Interviewer: A phenylalanine on a target strand touches both a strand and a helix of this 93-residue minibinder. The target is a LysR substrate-binding domain-containing protein from Symbiobacterium thermophilum.

Target sequence: MLGQLLEYEADVAFLASRVSAPGVKAIKLFSDPMLLVTHPAAEPLERLRDLAGRTLLVLQPGAGMRHEVEEALTEHGVSCRLVEHPTVETIKTAVMLQMGVTILPASAVREEVRDGRLAARPVADWPGSGRTVHAYVRAEGVLPEQVRTFIHMVKQHYRDG

Starting binder: SPFDLVILILSSTPEEVEGLLDAAERYFRERRRRGIPSKPRVKVVDREPYPNFREVYDVVRERLGAFAAAAERKDLIVYRMTAGGPRLEYRYR

Computed backbone of the complex, before any changes:
């Protein structure tokens, strides 16, 4: 996928993982950690192991971060009741109605957490290096002004919200 | 290439796609306000099998209206990632 940068078929690529490739450099933009999301009056959850025996609201297989959540639960030996919902929005509504808890990226719940409609905490035992979005550009030469300006706008968008 | 900025989004969530498209809209709107023409191409690659892929398409389509208002010329391409590689799902010009 990053080959398009080297072939001049893309000027900037965004990817939610760290990739190293010859001729390409990465610019860290923002971290988008996986959060345990609950009703604001519920007791906080901080670890995958806290989900044992609970109802975990998830998207259908193949959607969003469903695969990553299942891998994390399996790796930690956690058994919980998975309840499928069609969208992130229906999941958030169900959590607000105390029908279960969920795991979502911080970006998915930013407004609801800011407004006090949901509570969220980082998953302390989330496996791997975490989730960080990078911009990728060609390593040689000077970045064109429009690419630099666009990357700056993306940084500001996530910094200020 | 007739495009002066080609953006490739390889995000895995609809929320990440929406956030990046919001930033793109803001960027092109600001350029238009300053009288600076822009000719963007945006490529989005989504995952398969994705039963709510329609929501990703709906987010993209809603943002296309904003792109059209903010850009002189635009091209928005959505790919679905398959076992055989990316396949074209949508193209809006």
């Amino acid at each position: 996928m990053l080959g398009q940068l080297l072939e001049y078929e893309a000027d900037v690529a965004f990817l939610a993982s760290r990739v190293s490739a010859p001729g390409v450099k990465a610019i860290k933009l923002f971290s988008d950690p996986m959060l345990l999301v609950t009703h604001p009056a519920a007791e906080p959850l901080e670890r995958l192991r806290d989900l044992a025996g609970r109802t975990l609201l998830v998207l259908q297989p193949g959607a969003g971060m469903r695969h990553e959540v299942e891998e994390a639960l399996t790796e930690h030996g956690v058994s919980c009741r998975l309840v499928e919902h069609p969208t992130v929005e229906t999941i958030k509504t169900a959590v607000m109605l105390q029908m279960g808890v969920t795991i979502l990226p911080a970006s998915a719940v930013r407004e609801e957490v800011r407004d006090g409609r949901l509570a969220a905490r980082p998953v302390a035992d989330w496996p791997g290096s975490g989730r960080t979005v990078h911009a990728y550009v060609r390593a040689e030469g000077v970045l064109p002004e429009q690419v630099r300006t666009f990357i700056h706008m993306v940084k500001q968008h996530y910094r200020d919200g | 290439s007739p495009f002066d900025l080609v953006i490739l989004i390889l995000s895995s969530t609809p929320e990440e796609v929406e956030g990046l498209l919001d930033a793109a809209e803001r960027y092109f709107r600001e350029r238009r306000r300053r009288g600076i023409p822009s000719k963007p191409r945006v490529k989005v690659v989504d995952r398969e099998p994705y039963p709510n892929f329609r929501e990703v398409y709906d987010v993209v389509r809603e943002r296309l209206g904003a792109f059209a208002a903010a850009a002189e010329r635009k091209d928005l391409i959505v790919y679905r990632m398959t076992a055989g590689g990316p396949r074209l799902e949508y193209r809006y010009r």

Designer: That is the target's F14. The binder's first strand pairs with it, while its first helix also lies against the target's F150. All structures and binding effects here are computed, not measured.

Interviewer: Binder L20, in that helix, rests on F14. Does binding survive L20M intact?

Designer: Yes, it is predicted to. Methionine still meets F14, so another flexible hydrophobic side chain seems to serve. The working design stays unchanged.

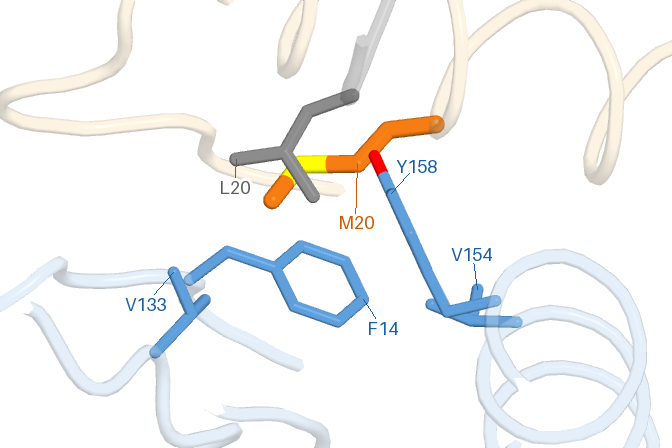
L20M near target F14, V133, V154 and Y158, with the old side chain gray, the new one orange and target residues blue. These views use one predicted model apiece and draw its polar contacts as dashes; only those that persist from model to model count as bonds in the text.

Interviewer: Would L5H+P49F+E55Y disrupt binding? Strand residue L5 touches target V147 and F150, loop residue P49 has no stable partner, and E55, in the second helix, grazes target P86 and T87.

Designer: Yes, severely: the prediction finds no reliable bound arrangement. Polar histidine may suit that hydrophobic patch poorly, but any of the swaps could be responsible.

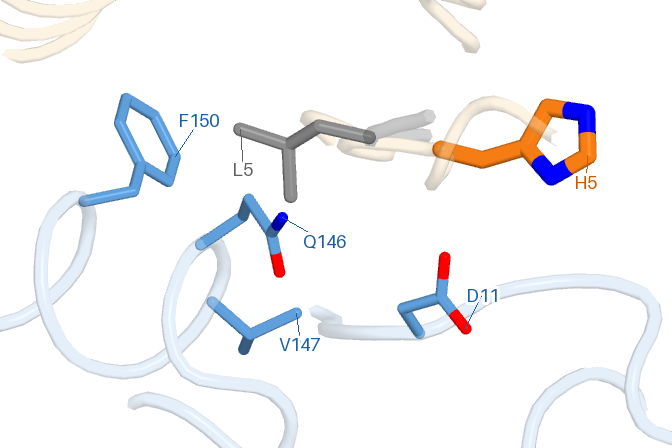
L5H near target D11, Q146, V147 and F150.

Interviewer: R31, in the first helix, only brushes target Q146. Would R31W make the binder better?

Designer: Probably not; it looks far worse, with no convincing modelled complex. So faint a contact doesn't explain the loss.

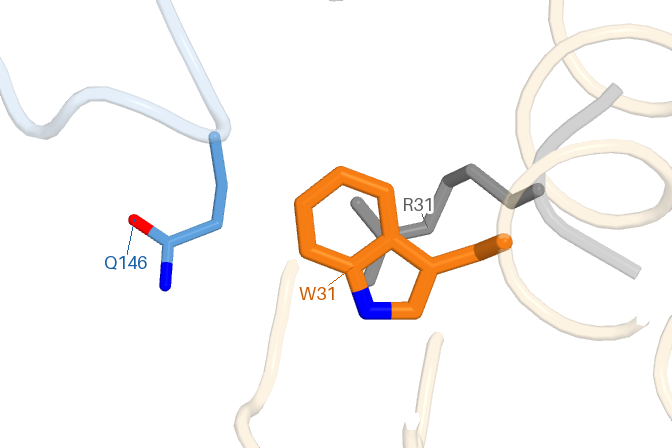
R31W near target Q146.

Interviewer: The backbone of loop residue D4 hydrogen-bonds to target Q146. Is D4Q neutral?

Designer: No, it's predicted to be detrimental. The bond disappears and glutamine just grazes target D11. Aspartate may help position this loop, so it stays.

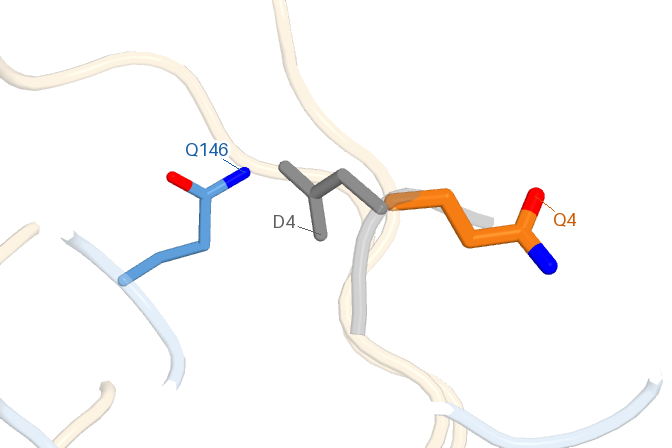
D4Q near target Q146.

Interviewer: Strand residue V6 touches target E9 and A10, and its backbone bonds to D11 and V12. Is binding lower or higher after V6T?

Designer: Higher, by prediction, so V6T enters the working design. Threonine keeps the backbone bonds and the A10 contact. Its branched shape suits a strand, and its hydroxyl may fit the acidic surroundings better, though no new bond appears.

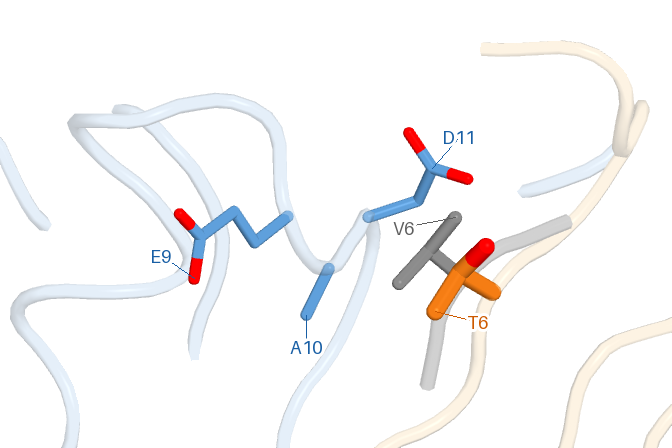
V6T near target E9, A10 and D11.

Interviewer: L10, just past that strand, lies against target M1 and L15 and pairs backbones with F14. Does binding survive L10R?

Designer: No, predicted binding weakens drastically, and the binder has no dependable placement. A charged side chain probably suits those hydrophobic neighbours badly.

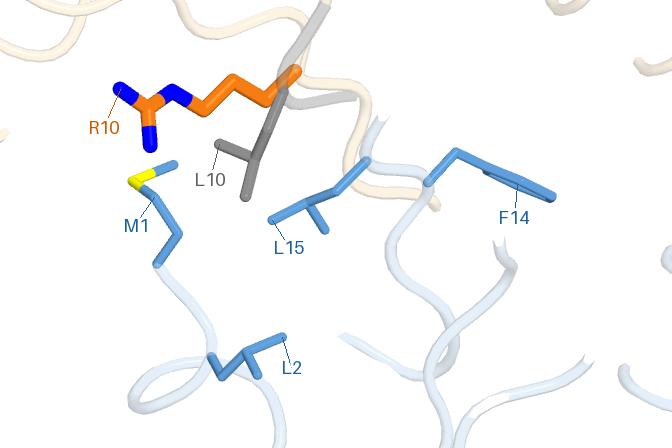
L10R near target M1, L2, F14 and L15.

Interviewer: Loop residue E72 has no lasting target contact. Would E72D disrupt binding?

Designer: Yes, modelled binding suffers. Aspartate doesn't reach the target either. Binder Y27 stops packing against target Q146, but the contacts offer no clear cause.

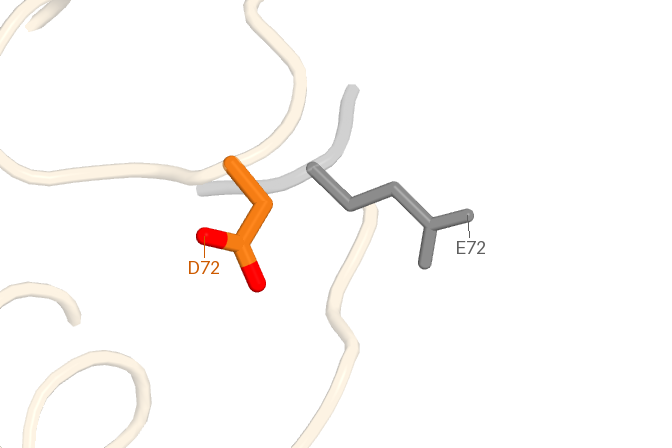
E72D, with no target residue close enough to draw.

Interviewer: K43, on the second strand, hydrogen-bonds to the backbone of target E9. Would K43V improve the binder?

Designer: Probably not; predicted binding looks unchanged. Valine makes no regular target contact, suggesting the lysine's bond is dispensable. The swap isn't kept.

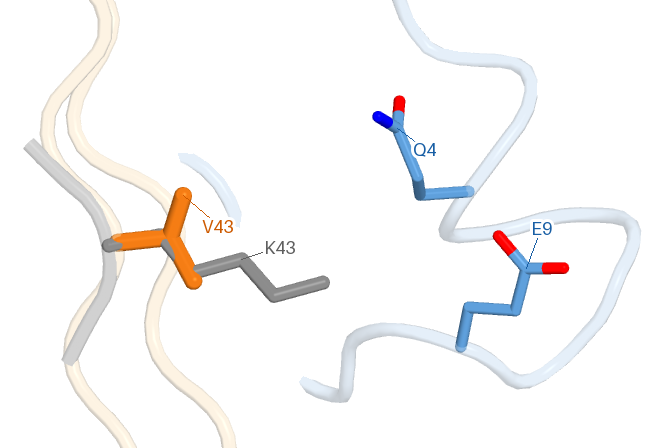
K43V near target Q4 and E9.

Interviewer: Is L8K+E15Y+M81A neutral? Strand residue L8 touches target A13 and pairs with V12 and F14, helix residue E15 meets target S107 and A108, and M81, on the third strand, skims target M1.

Designer: No, it's computed to be detrimental. Lysine bonds to the backbone of target Q4, tyrosine reaches target R110 and Y158, and alanine loses touch. Meanwhile binder A23 and Y27 each lose a contact. The helix may sit less well, though no single swap can be blamed.

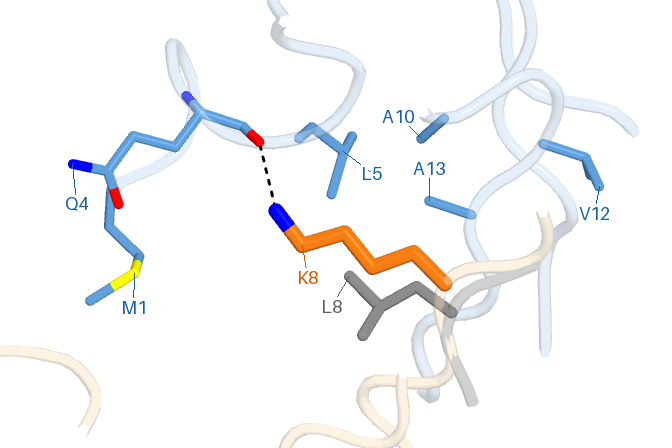
L8K near target M1, Q4, L5, A10, V12 and A13.

Interviewer: Is binding lower or higher after L5V+L20I+A24L? L5 touches target V147 and F150, L20 touches F14 and V154, and A24, in the same helix, touches F150.

Designer: Far lower, in the prediction. Valine loses F150, isoleucine keeps only F14, and leucine still meets F150. All are hydrophobic, so shape probably matters: valine may be too short, or leucine too bulky.

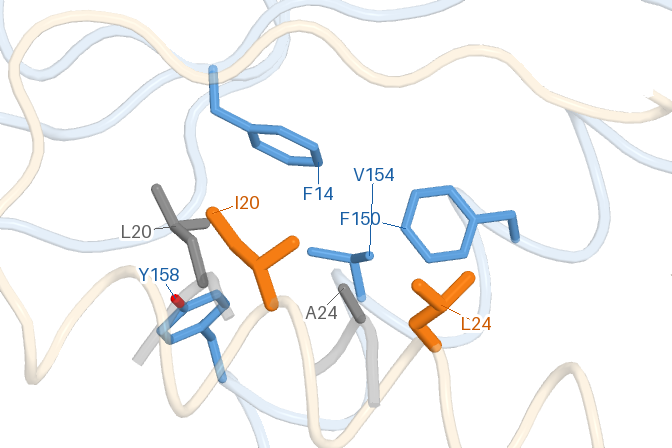
L20I and A24L near target F14, F150, V154 and Y158.

Interviewer: Back to K43 and its bond to target E9. Does binding survive K43I?

Designer: Yes, it is expected to stay about the same. Like valine, isoleucine gives up the bond at little apparent cost. The working design still carries only V6T.

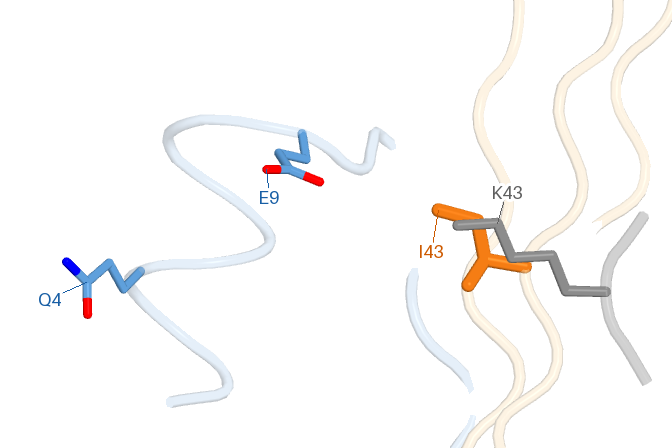
K43I near target Q4 and E9.

Interviewer: Would L8Q+L10M+P86M disrupt binding? L8 touches target A13, L10 touches M1 and L15, and the binder's P86, on its fourth strand, also meets M1.

Designer: No, modelled binding looks undisturbed, though the swaps aren't adopted. Q8 and M10 preserve the backbone pairing, M10 keeps both hydrophobic partners, and Q8 and M86 touch target Q4. Methionine seems a fair substitute for L10.

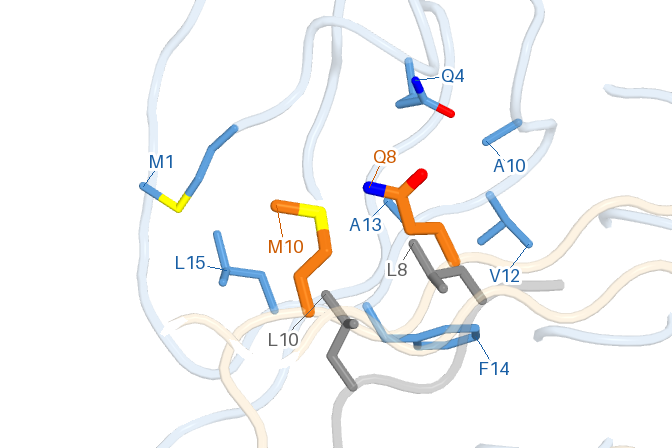
L8Q and L10M near target M1, Q4, A10, V12, A13, F14 and L15.

Interviewer: Would P14R+A23V+K43I make the binder better? In its first helix, P14 has no steady partner and A23 touches target V154 and H157. K43 bonds to target E9.

Designer: Probably, yes: the predicted gain is large, and all three join the working design. R14 forms a salt bridge with target E89, V23 adds target F150 and M153, and I43 makes no firm contact. Binder S11 and R47 gain backbone bonds to target F14 and G64. K43I alone looked neutral, so charge pairing and fuller packing are the likelier causes, but I can't separate them.

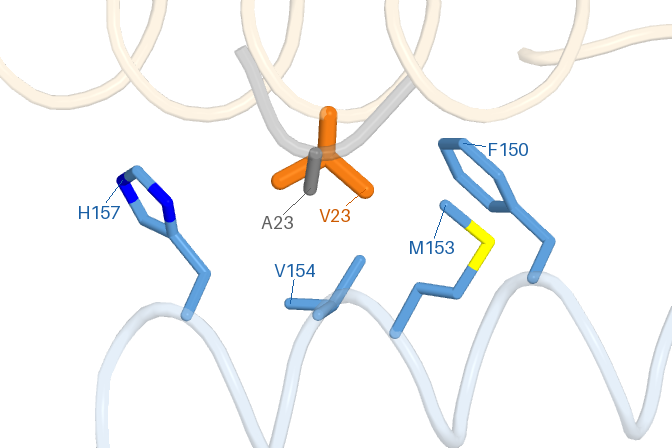
A23V near target F150, M153, V154 and H157.

Interviewer: Is L10R+R47E+E48G neutral? L10 still touches target M1 and L15. In another loop, R47 pairs backbones with target G64 and E48 rests on V88.

Designer: No, it's predicted to be detrimental. R10 bonds to target Q4 but loses both hydrophobic contacts, while E47 and G48 merely brush target G62 and A63. Binder R14's salt bridge and S11's backbone bond also go, suggesting the disturbance spreads.

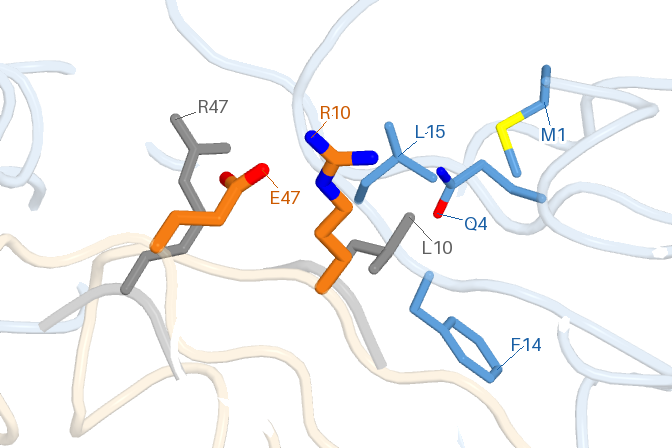
L10R and R47E near target M1, Q4, F14 and L15.

Interviewer: With L10R alone in this working design, replacing the leucine against target M1 and L15, is binding lower or higher?

Designer: Lower, as modelled, though less drastically than before. Arginine keeps L15 and bonds to Q4 but loses M1. Binder R14's salt bridge and the backbone bonds of S11 and R47 vanish, so this swap alone seems enough to unsettle them.

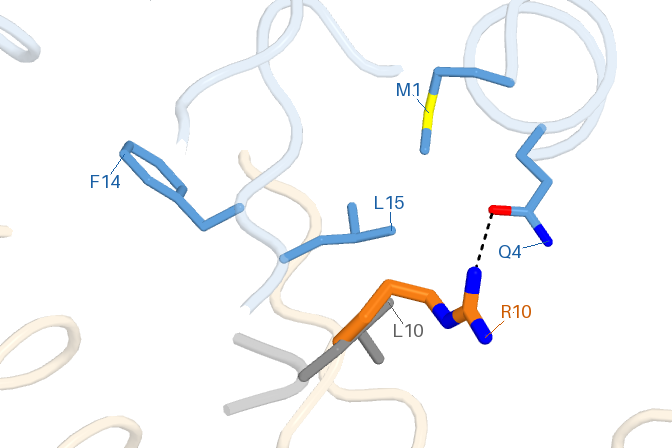
L10R near target M1, Q4, F14 and L15.

Interviewer: Which design comes out best?

Designer: The mutant V6T+P14R+A23V+K43I, predicted to bind far better than the start, with a confidently modelled interface.

Final binder: SPFDLTILILSSTREEVEGLLDVAERYFRERRRRGIPSKPRVIVVDREPYPNFREVYDVVRERLGAFAAAAERKDLIVYRMTAGGPRLEYRYR

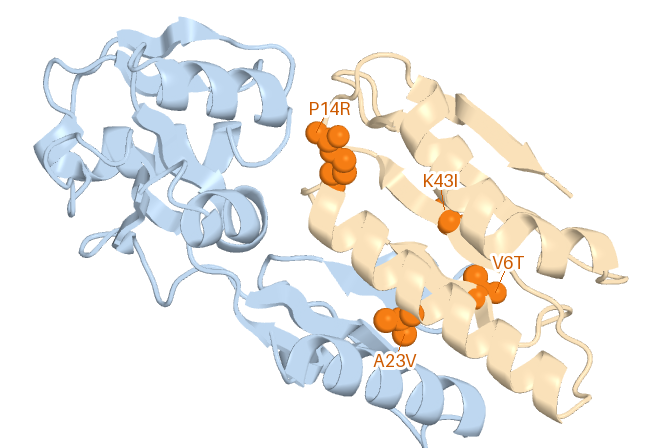
The final complex, with the target pale blue, the binder pale orange and side chains that differ from the start as orange spheres.

Interviewer: What does this target want from a binder?

Designer: The predictions favor a strand paired with target D11, V12 and F14, with threonine at binder position 6 and leucine, or perhaps methionine, at 10. Binder L5, I7, L20, V23, A24 and Y27 cover the largely hydrophobic surface around target F14 and F150. At the edges, binder R14 and E16 pair with the opposite charges of target E89 and R131, while position 43 is forgiving.

They argue against arginine at binder position 10, glutamine at 4, tryptophan at 31 and aspartate at 72. Replacing L5 also looks risky, although it changes only alongside other swaps.